# Antibody Fv design review: antibiotic biosynthesis monooxygenase

The site on this bacterial antibiotic biosynthesis monooxygenase posed a mixed chemical problem. A helix set aromatic side chains beside charged lysines, while a nearby strand offered both nonpolar side chains and polar backbone groups. A binder had to cover the greasy surface without leaving buried polar groups unpaired. All structures and binding effects described here were computed, not measured.

Target sequence: MTHVLAVSTVTDDGAFWQALKKAYAQLPKGAKWKLAVASKDGGKAVNVLTHDSVHSVREFFEAHAGAHATTEYFEADAANAVGLPR

Starting Fv: VH: QVQLVESGGGVVRPGRSLRLSCAASGFTFSDYSMNWVRQAPGKGLEWVAYINNDGSRKYYRDSVKGRFTISRDDSKNTLYLQMNSLRTEDTAVYYCARNEIAKDMIFFFDLGLDVWGLGTTVTVSS VL: DIVMTQSPLSLSVTPGEPASISCRSSQSSPNGDPNIVVDWYLQKPGHSPQLLIYLITKRASGVPDRFSGSGSGTEYTLKISRVEAEDVGVYYCMQDGIYPYTFGQGTKLEIK

Modelled complex:
Amino acid sequence: MTHVLAVSTVTDDGAFWQALKKAYAQLPKGAKWKLAVASKDGGKAVNVLTHDSVHSVREFFEAHAGAHATTEYFEADAANAVGLPR
Amino acid sequence: QVQLVESGGGVVRPGRSLRLSCAASGFTFSDYSMNWVRQAPGKGLEWVAYINNDGSRKYYRDSVKGRFTISRDDSKNTLYLQMNSLRTEDTAVYYCARNEIAKDMIFFFDLGLDVWGLGTTVTVSS
Amino acid sequence: DIVMTQSPLSLSVTPGEPASISCRSSQSSPNGDPNIVVDWYLQKPGHSPQLLIYLITKRASGVPDRFSGSGSGTEYTLKISRVEAEDVGVYYCMQDGIYPYTFGQGTKLEIK
């Protein structure tokens, strides 16, 4: 399982989080949503998901939220993370 | 112990205004998004308006846009619906309802409407 | 707006028998995504609505496990494995994945 850091610049905050709620209801088998947080102004969001690869998380996340944000994806250093849920 | 109590309903003529209030107790009101949902006599449920936890986002059904304003005062634990230019089709019982939030994860998604008030009746007739 | 269409509009069930209510959406999403978010509510006679199921499949706190939700795409279902007398009332689906939120027209459940 790969931890993926999704860093979004959000263009429509309300639509973005509604799209992510729909995405959460459709999580792929074996995937987990570890973290979701937004800046106070709604313009930035960070999400941490686990799945098979960075590519599989990108495909899933873009399918649901890509129209409402520009997102960069990174493999997260989960072994050295502090505060990630199990 | 979690409770929502609506008030401010009444009988008014078309074109007039009413302000509904919803008093919240038993939970941290400022953590939750809130909704108004209405039900015309003998009819089904109809979502009216939404306000998020800090009041920065508001959404309305098309038939009330420009006439109704949802607001909240977290210092008074109170949700409001200002209803202007009332029409006969606005006649309904008005419920306030709270969105649940995910308890088993750090998430800010608004889930289903888990707490509802008893409703307040608005009648618009000539 | 997404139109939610329930069927049947009424049903009469012998206690202990199963019941099934379906809810069909007019579309999945403006962007062609086949799925929406559906919740289910029960309004007992003379009462406010109460949440049964959220996020398509998850039971609200205190809801018996005889209630279950399922579905994807445009078709969503609430099942009651064994109907009890306390289950009478009107059942509503609601989609809350896309603004504005929209309810189905309701399904009245009665005991035979």

Binder residues carry a VH or VL label and are numbered sequentially along each chain, not by an antibody scheme. Unlabeled residues belong to the target. The starting Fv served as the first lead.

## The helix face

When VH Phe109→Asn (CDR-H3) and VL Ile56→Thr (CDR-L2) were modeled, the complex was about as stable as before. The phenyl ring had covered Trp17, Leu20, Lys21 and Tyr24, whereas asparagine held no lasting contact. VH Phe108 picked up Tyr24, possibly compensating, and the new threonine grazed Ala25. Neither change was kept.

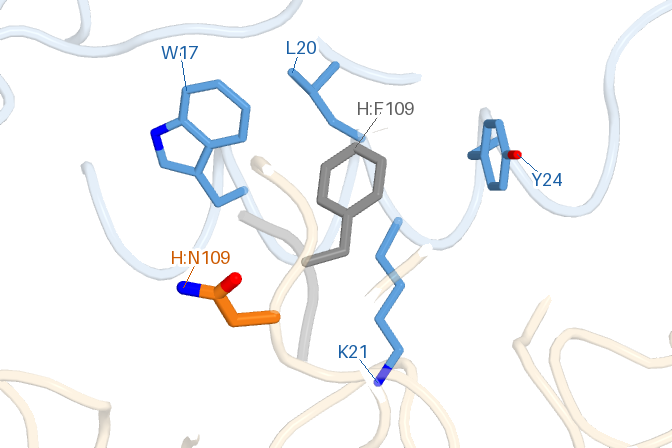
VH Phe109→Asn, with the old side chain gray, the new one orange, and target Trp17, Leu20, Lys21 and Tyr24 blue. Each close-up shows one of several predicted models, with close polar atoms joined by dashes; the text counts only contacts that most of the models share.

VH Phe109→Val and VH Leu111→His with VL Asn35→Glu (CDR-L1) gave a predicted poorer binder than the current lead. Besides the ring's helix contacts, the original residues had supplied a light touch on Lys21 from leucine and a hydrogen bond to Gln26 from asparagine. The design could not be placed reliably, leaving the cause open.

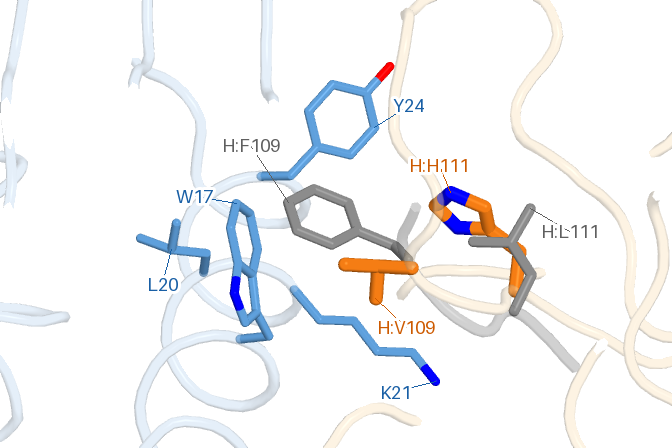
VH Phe109→Val and VH Leu111→His beside target Trp17, Leu20, Lys21 and Tyr24.

For VH Leu111→Tyr with VL Val37→Trp, the predicted call was reduced binding. The CDR-L1 valine had rested against Lys21 and Lys22. Two larger rings near Lys21 may have crowded the helix, but no dependable structure showed this.

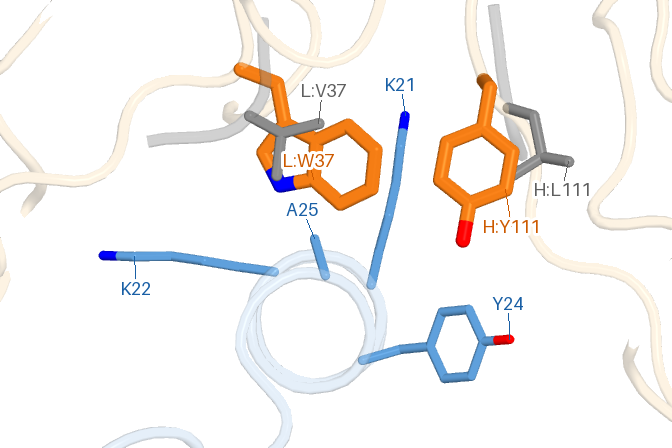
VL Val37→Trp and VH Leu111→Tyr near target Lys21, Lys22, Tyr24 and Ala25.

Following VL Leu55→Tyr (CDR-L2) and VL Tyr101→Glu (CDR-L3), the target was expected to be bound far worse than by the current lead. Leucine had lain against Tyr24 and Ala25, and the original tyrosine had skimmed Gln18 and Lys21. With the new binding geometry uncertain, neither added bulk nor added charge could be singled out.

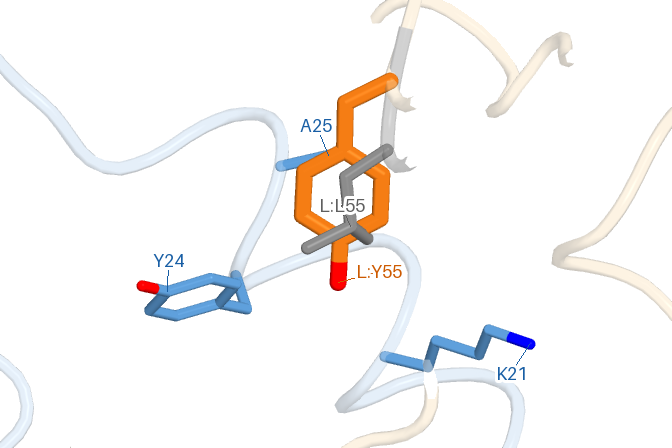
VL Leu55→Tyr with target Lys21, Tyr24 and Ala25.

## CDR-H2, CDR-H3 and the strand edge

Introducing VH Arg57→Lys, VH Phe107→Gly and VL Ile36→Val brought a large improvement in predicted binding, and this design became the current lead. Lysine preserved the CDR-H2 salt bridge to Asp13, valine dropped a faint Lys22 contact, and glycine gave up most of the ring's contact with Ala36. Meanwhile VH Met105 gained Lys34 and Ala36, and VH Ile106 formed a backbone-to-backbone hydrogen bond with Lys34. A small, flexible glycine plausibly let CDR-H3 settle along the strand, although its effect was not isolated.

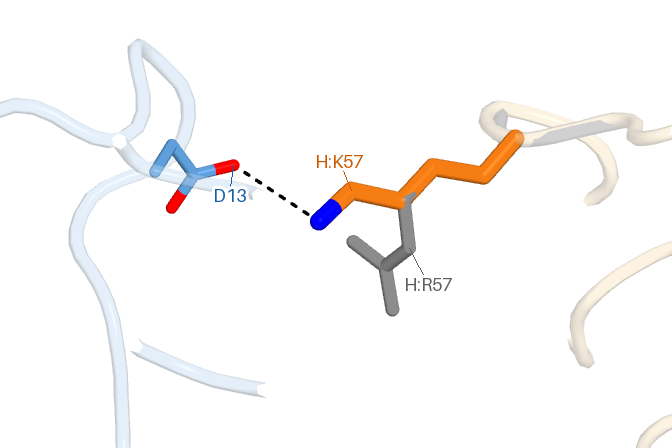
VH Arg57→Lys and target Asp13, with the old binder laid onto the new pose.

Under VH Phe108→Asp and VH Asp110→Gln, the modeled interaction was strongly disfavored. Glutamine retained the backbone hydrogen bond to Lys21, while the new aspartate lay against Trp17, probably a poor setting for a charge. VH Gly107 gained a backbone bond with Ala36, but VH Met105 and VH Ile106 both lost hold of Lys34.

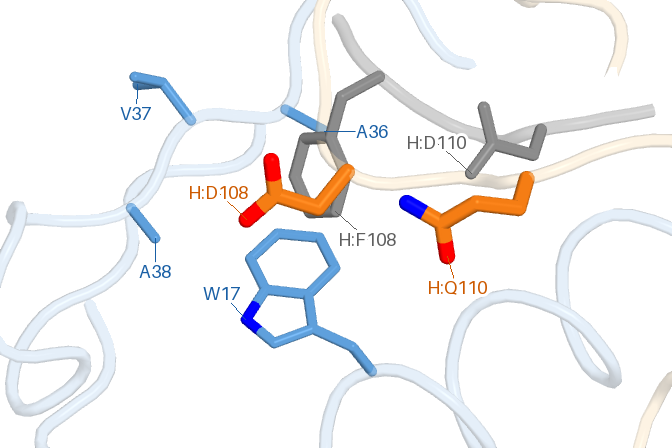
VH Phe108→Asp and VH Asp110→Gln with target Trp17, Ala36, Val37 and Ala38.

Modeling VH Lys57→Arg, VH Ile106→Leu and VH Phe108→Trp gave a destabilized complex. Where phenylalanine had only brushed Ala36, tryptophan spread across Trp17, Ala36, Val37 and Ala38 and hydrogen-bonded to the Ala36 backbone. However, leucine lacked isoleucine's backbone bonds with Lys34 and Ala36, and arginine made no salt bridge to Asp13. The extra coverage apparently did not repay those losses.

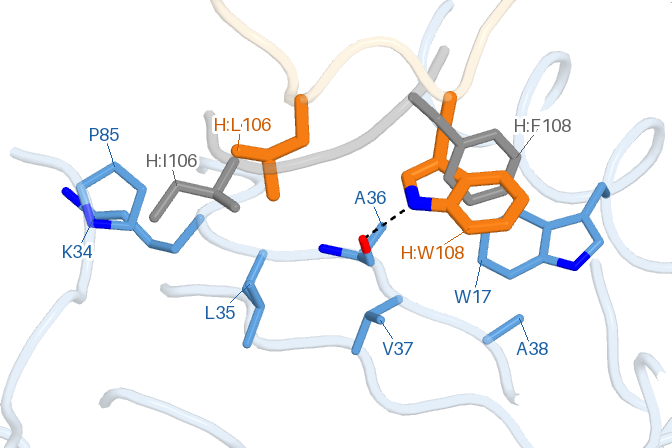
VH Ile106→Leu and VH Phe108→Trp with target Trp17, Lys34 through Ala38, and Pro85.

VH Asp54→Asn with VH Ala102→Pro was predicted to bind better than the current lead, and both changes were carried forward. Asparagine surrendered a CDR-H2 salt bridge to Lys40. Proline kept alanine's contact with Tyr24, while VH Asp104 lost its hydrogen bond to that residue. These contacts did not explain the gain, though proline may have stiffened CDR-H3 in a useful shape.

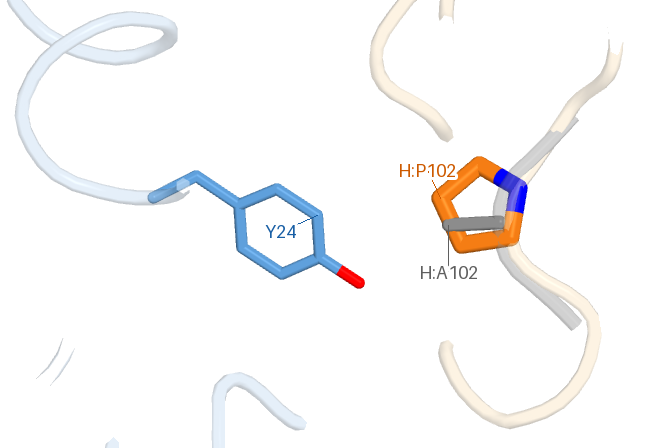
VH Ala102→Pro beside target Tyr24.

## The light chain around Gln18, Lys21 and Lys22

The prediction for VL Val37→Tyr with VL Asp96→Tyr was sharply reduced binding. The first tyrosine kept valine's helix contacts and added a hydrogen bond to the Lys21 backbone. The second, in CDR-L3, kept a backbone bond to Lys21 but lost the salt bridge, and VH Asp110 also let go of that lysine. A poorly compensated positive charge was a plausible cost.

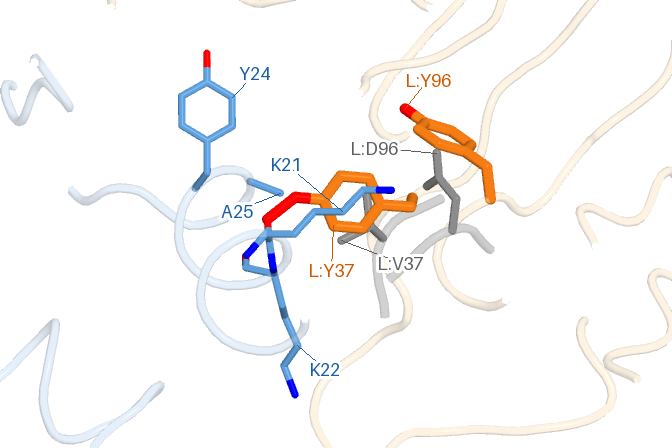
VL Val37→Tyr and VL Asp96→Tyr with target Lys21, Lys22, Tyr24 and Ala25.

After VH Asn54→Asp and VL Tyr99→His, computed binding was better, and this design took over as the current lead. Aspartate restored the Lys40 salt bridge. The smaller histidine only grazed Gln18, giving up tyrosine's packing and backbone bond there. VL Asn35 moved from Gln26 to Gln18 and Ala19, and VL Val36 gained a backbone hydrogen bond to Lys22. Either the charge pair or the resettled CDR-L1 could have helped.

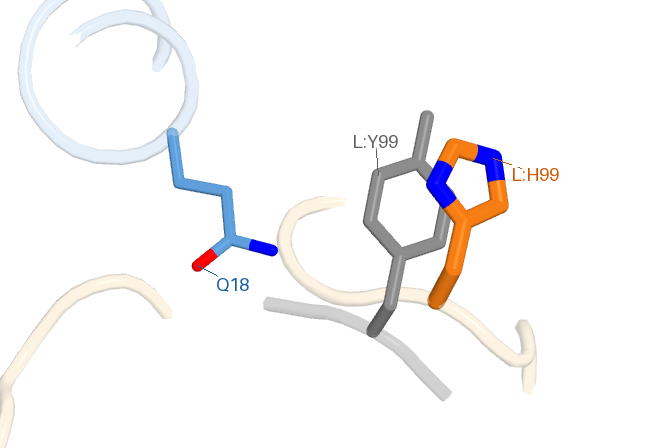
VL Tyr99→His beside target Gln18.

## The CDR-H3 tip and the light-chain rim

Introducing VH Ile106→Glu and VL Gly97→Leu produced a decline in predicted binding. Glutamate kept both backbone bonds to the strand and the Pro85 contact but lost Leu35, suggesting that a carboxylate suited this nonpolar spot poorly. The CDR-L3 leucine pressed against Gln18, Lys21 and Lys22, while VL Asn35 and VL Val36 lost their recently gained helix contacts.

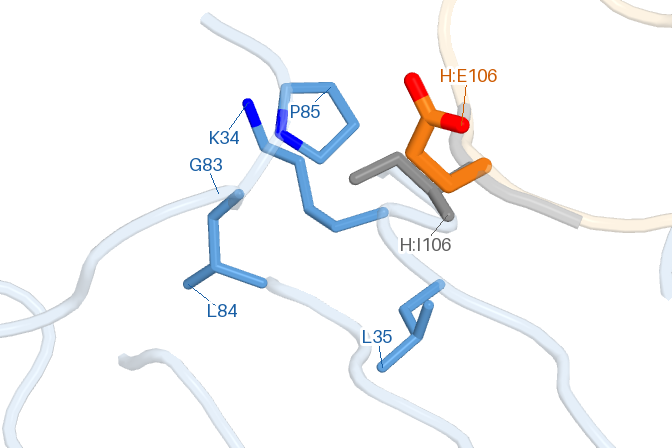
VH Ile106→Glu with target Lys34, Leu35, Gly83, Leu84 and Pro85.

With VH Met105→Ile, VL Val37→Ile and VL Ile98→Val, the computed interaction was heavily disfavored. Methionine had spanned Tyr24 and Trp33 through Ala36. Its branched replacement reached only Trp33 and Leu35, probably being too short to bridge helix and strand. VL Ile37 still met Lys21 and Lys22, and VL Val98 settled against Gln18, but the VL Asn35 and VL Val36 contacts disappeared again.

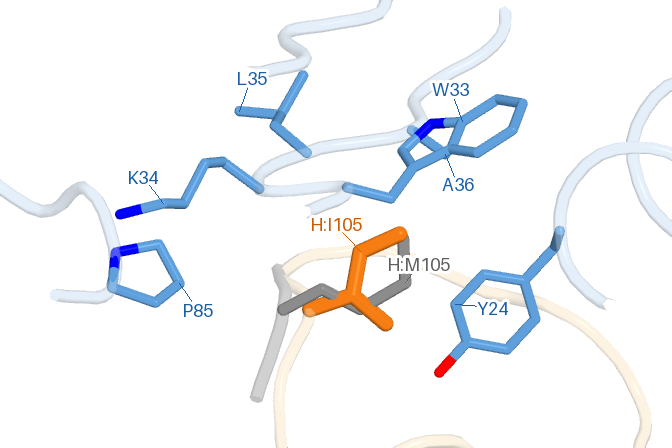
VH Met105→Ile among target Tyr24, Trp33 through Ala36, and Pro85.

When VH Ile106→Glu was modeled with VL Asn35→Gly, the complex was greatly destabilized. Glutamate again lost Leu35, glycine gave up Gln18 and Ala19, and Lys22 lost hydrogen bonds from VL Val36 and framework VL Tyr76. The steeper fall than in the other VH Glu106 design hinted that the asparagine mattered.

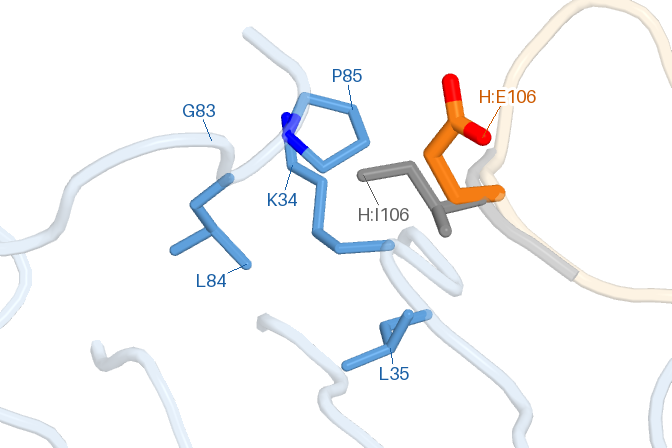
VH Ile106→Glu near target Lys34, Leu35 and Gly83 through Pro85.

VH Pro102→Lys, VH Asp104→Glu and VH Phe108→Met made an expected poorer binder than the current lead. Lysine retained Tyr24, glutamate leaned on Pro85, and methionine reached Trp17 and Ala36. Yet VH Met105 lost Lys34, and VH Ile106 lost its Lys34 backbone bond and Leu35 contact. Side-chain gains again seemed to come at the strand's expense.

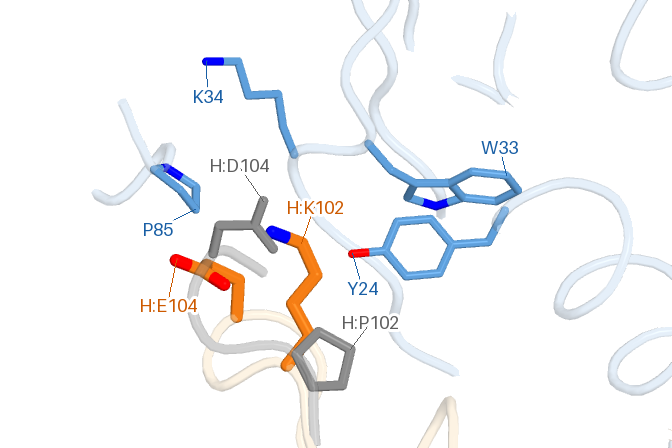
VH Asp104→Glu and VH Pro102→Lys with target Tyr24, Trp33, Lys34 and Pro85, the old binder laid onto the new pose.

For VH Met105→Thr with VL Pro34→Thr, the prediction was weaker binding. The VH threonine hydrogen-bonded to Tyr24 and the Trp33 backbone but nestled only against Trp33 and Leu35, perhaps a poor trade for methionine's nonpolar reach. The VL threonine lost proline's backbone bond to Lys22, so either change could have contributed.

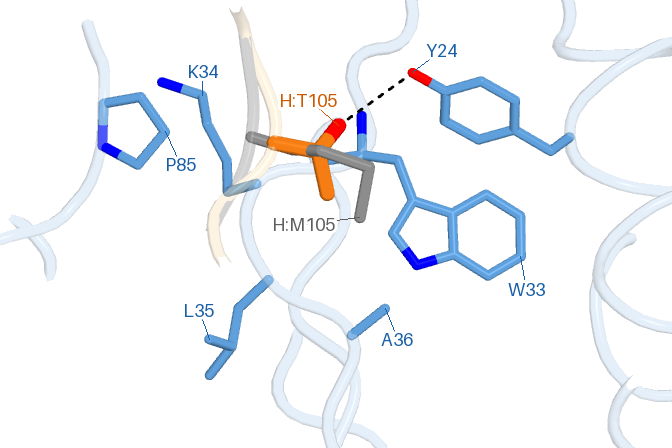
VH Met105→Thr among target Tyr24, Trp33 through Ala36, and Pro85.

## The interface as a whole

The best design carried VH Arg57→Lys, VH Ala102→Pro, VH Phe107→Gly, VL Ile36→Val and VL Tyr99→His. It was predicted to bind far better than the starting Fv, with a confidently modeled interface.

Final Fv: VH: QVQLVESGGGVVRPGRSLRLSCAASGFTFSDYSMNWVRQAPGKGLEWVAYINNDGSKKYYRDSVKGRFTISRDDSKNTLYLQMNSLRTEDTAVYYCARNEIPKDMIGFFDLGLDVWGLGTTVTVSS VL: DIVMTQSPLSLSVTPGEPASISCRSSQSSPNGDPNVVVDWYLQKPGHSPQLLIYLITKRASGVPDRFSGSGSGTEYTLKISRVEAEDVGVYYCMQDGIHPYTFGQGTKLEIK

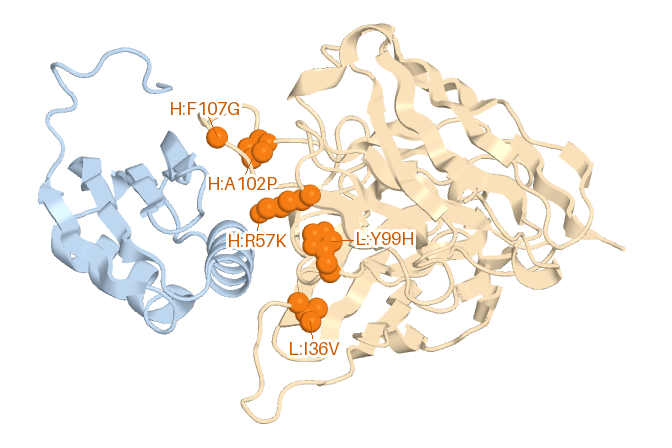
The final complex, target pale blue and binder pale orange, with side chains that differ from the start as orange spheres.

Because changes were always made in groups, preferences at single positions remained inferences. Along the strand, the predictions favored long, flexible, nonpolar VH Met105, hydrophobic VH Ile106 with its backbone paired to Lys34 and Ala36, and small VH Gly107. On the helix, they favored VH Pro102 and aliphatic VL Leu55 against Tyr24, acidic VL Asp96 at Lys21, compact VL Val37, and a CDR-L1 that placed VL Asn35 at Gln18 and offered backbone bonds to Lys22. VH Phe109 covered much of the helix yet appeared replaceable in one design, and the VH Asp54 salt bridge was not required for a gain.

Predicted binding fell in designs with shorter, branched residues at VH 105, a charge at VH 106, aromatic rings at VH 111, extra bulk at VL 37 or no acid at VL 96. It also fell with every replacement of VH Phe108, where each design gained contact with Trp17 but lost the backbone pairing with Lys34.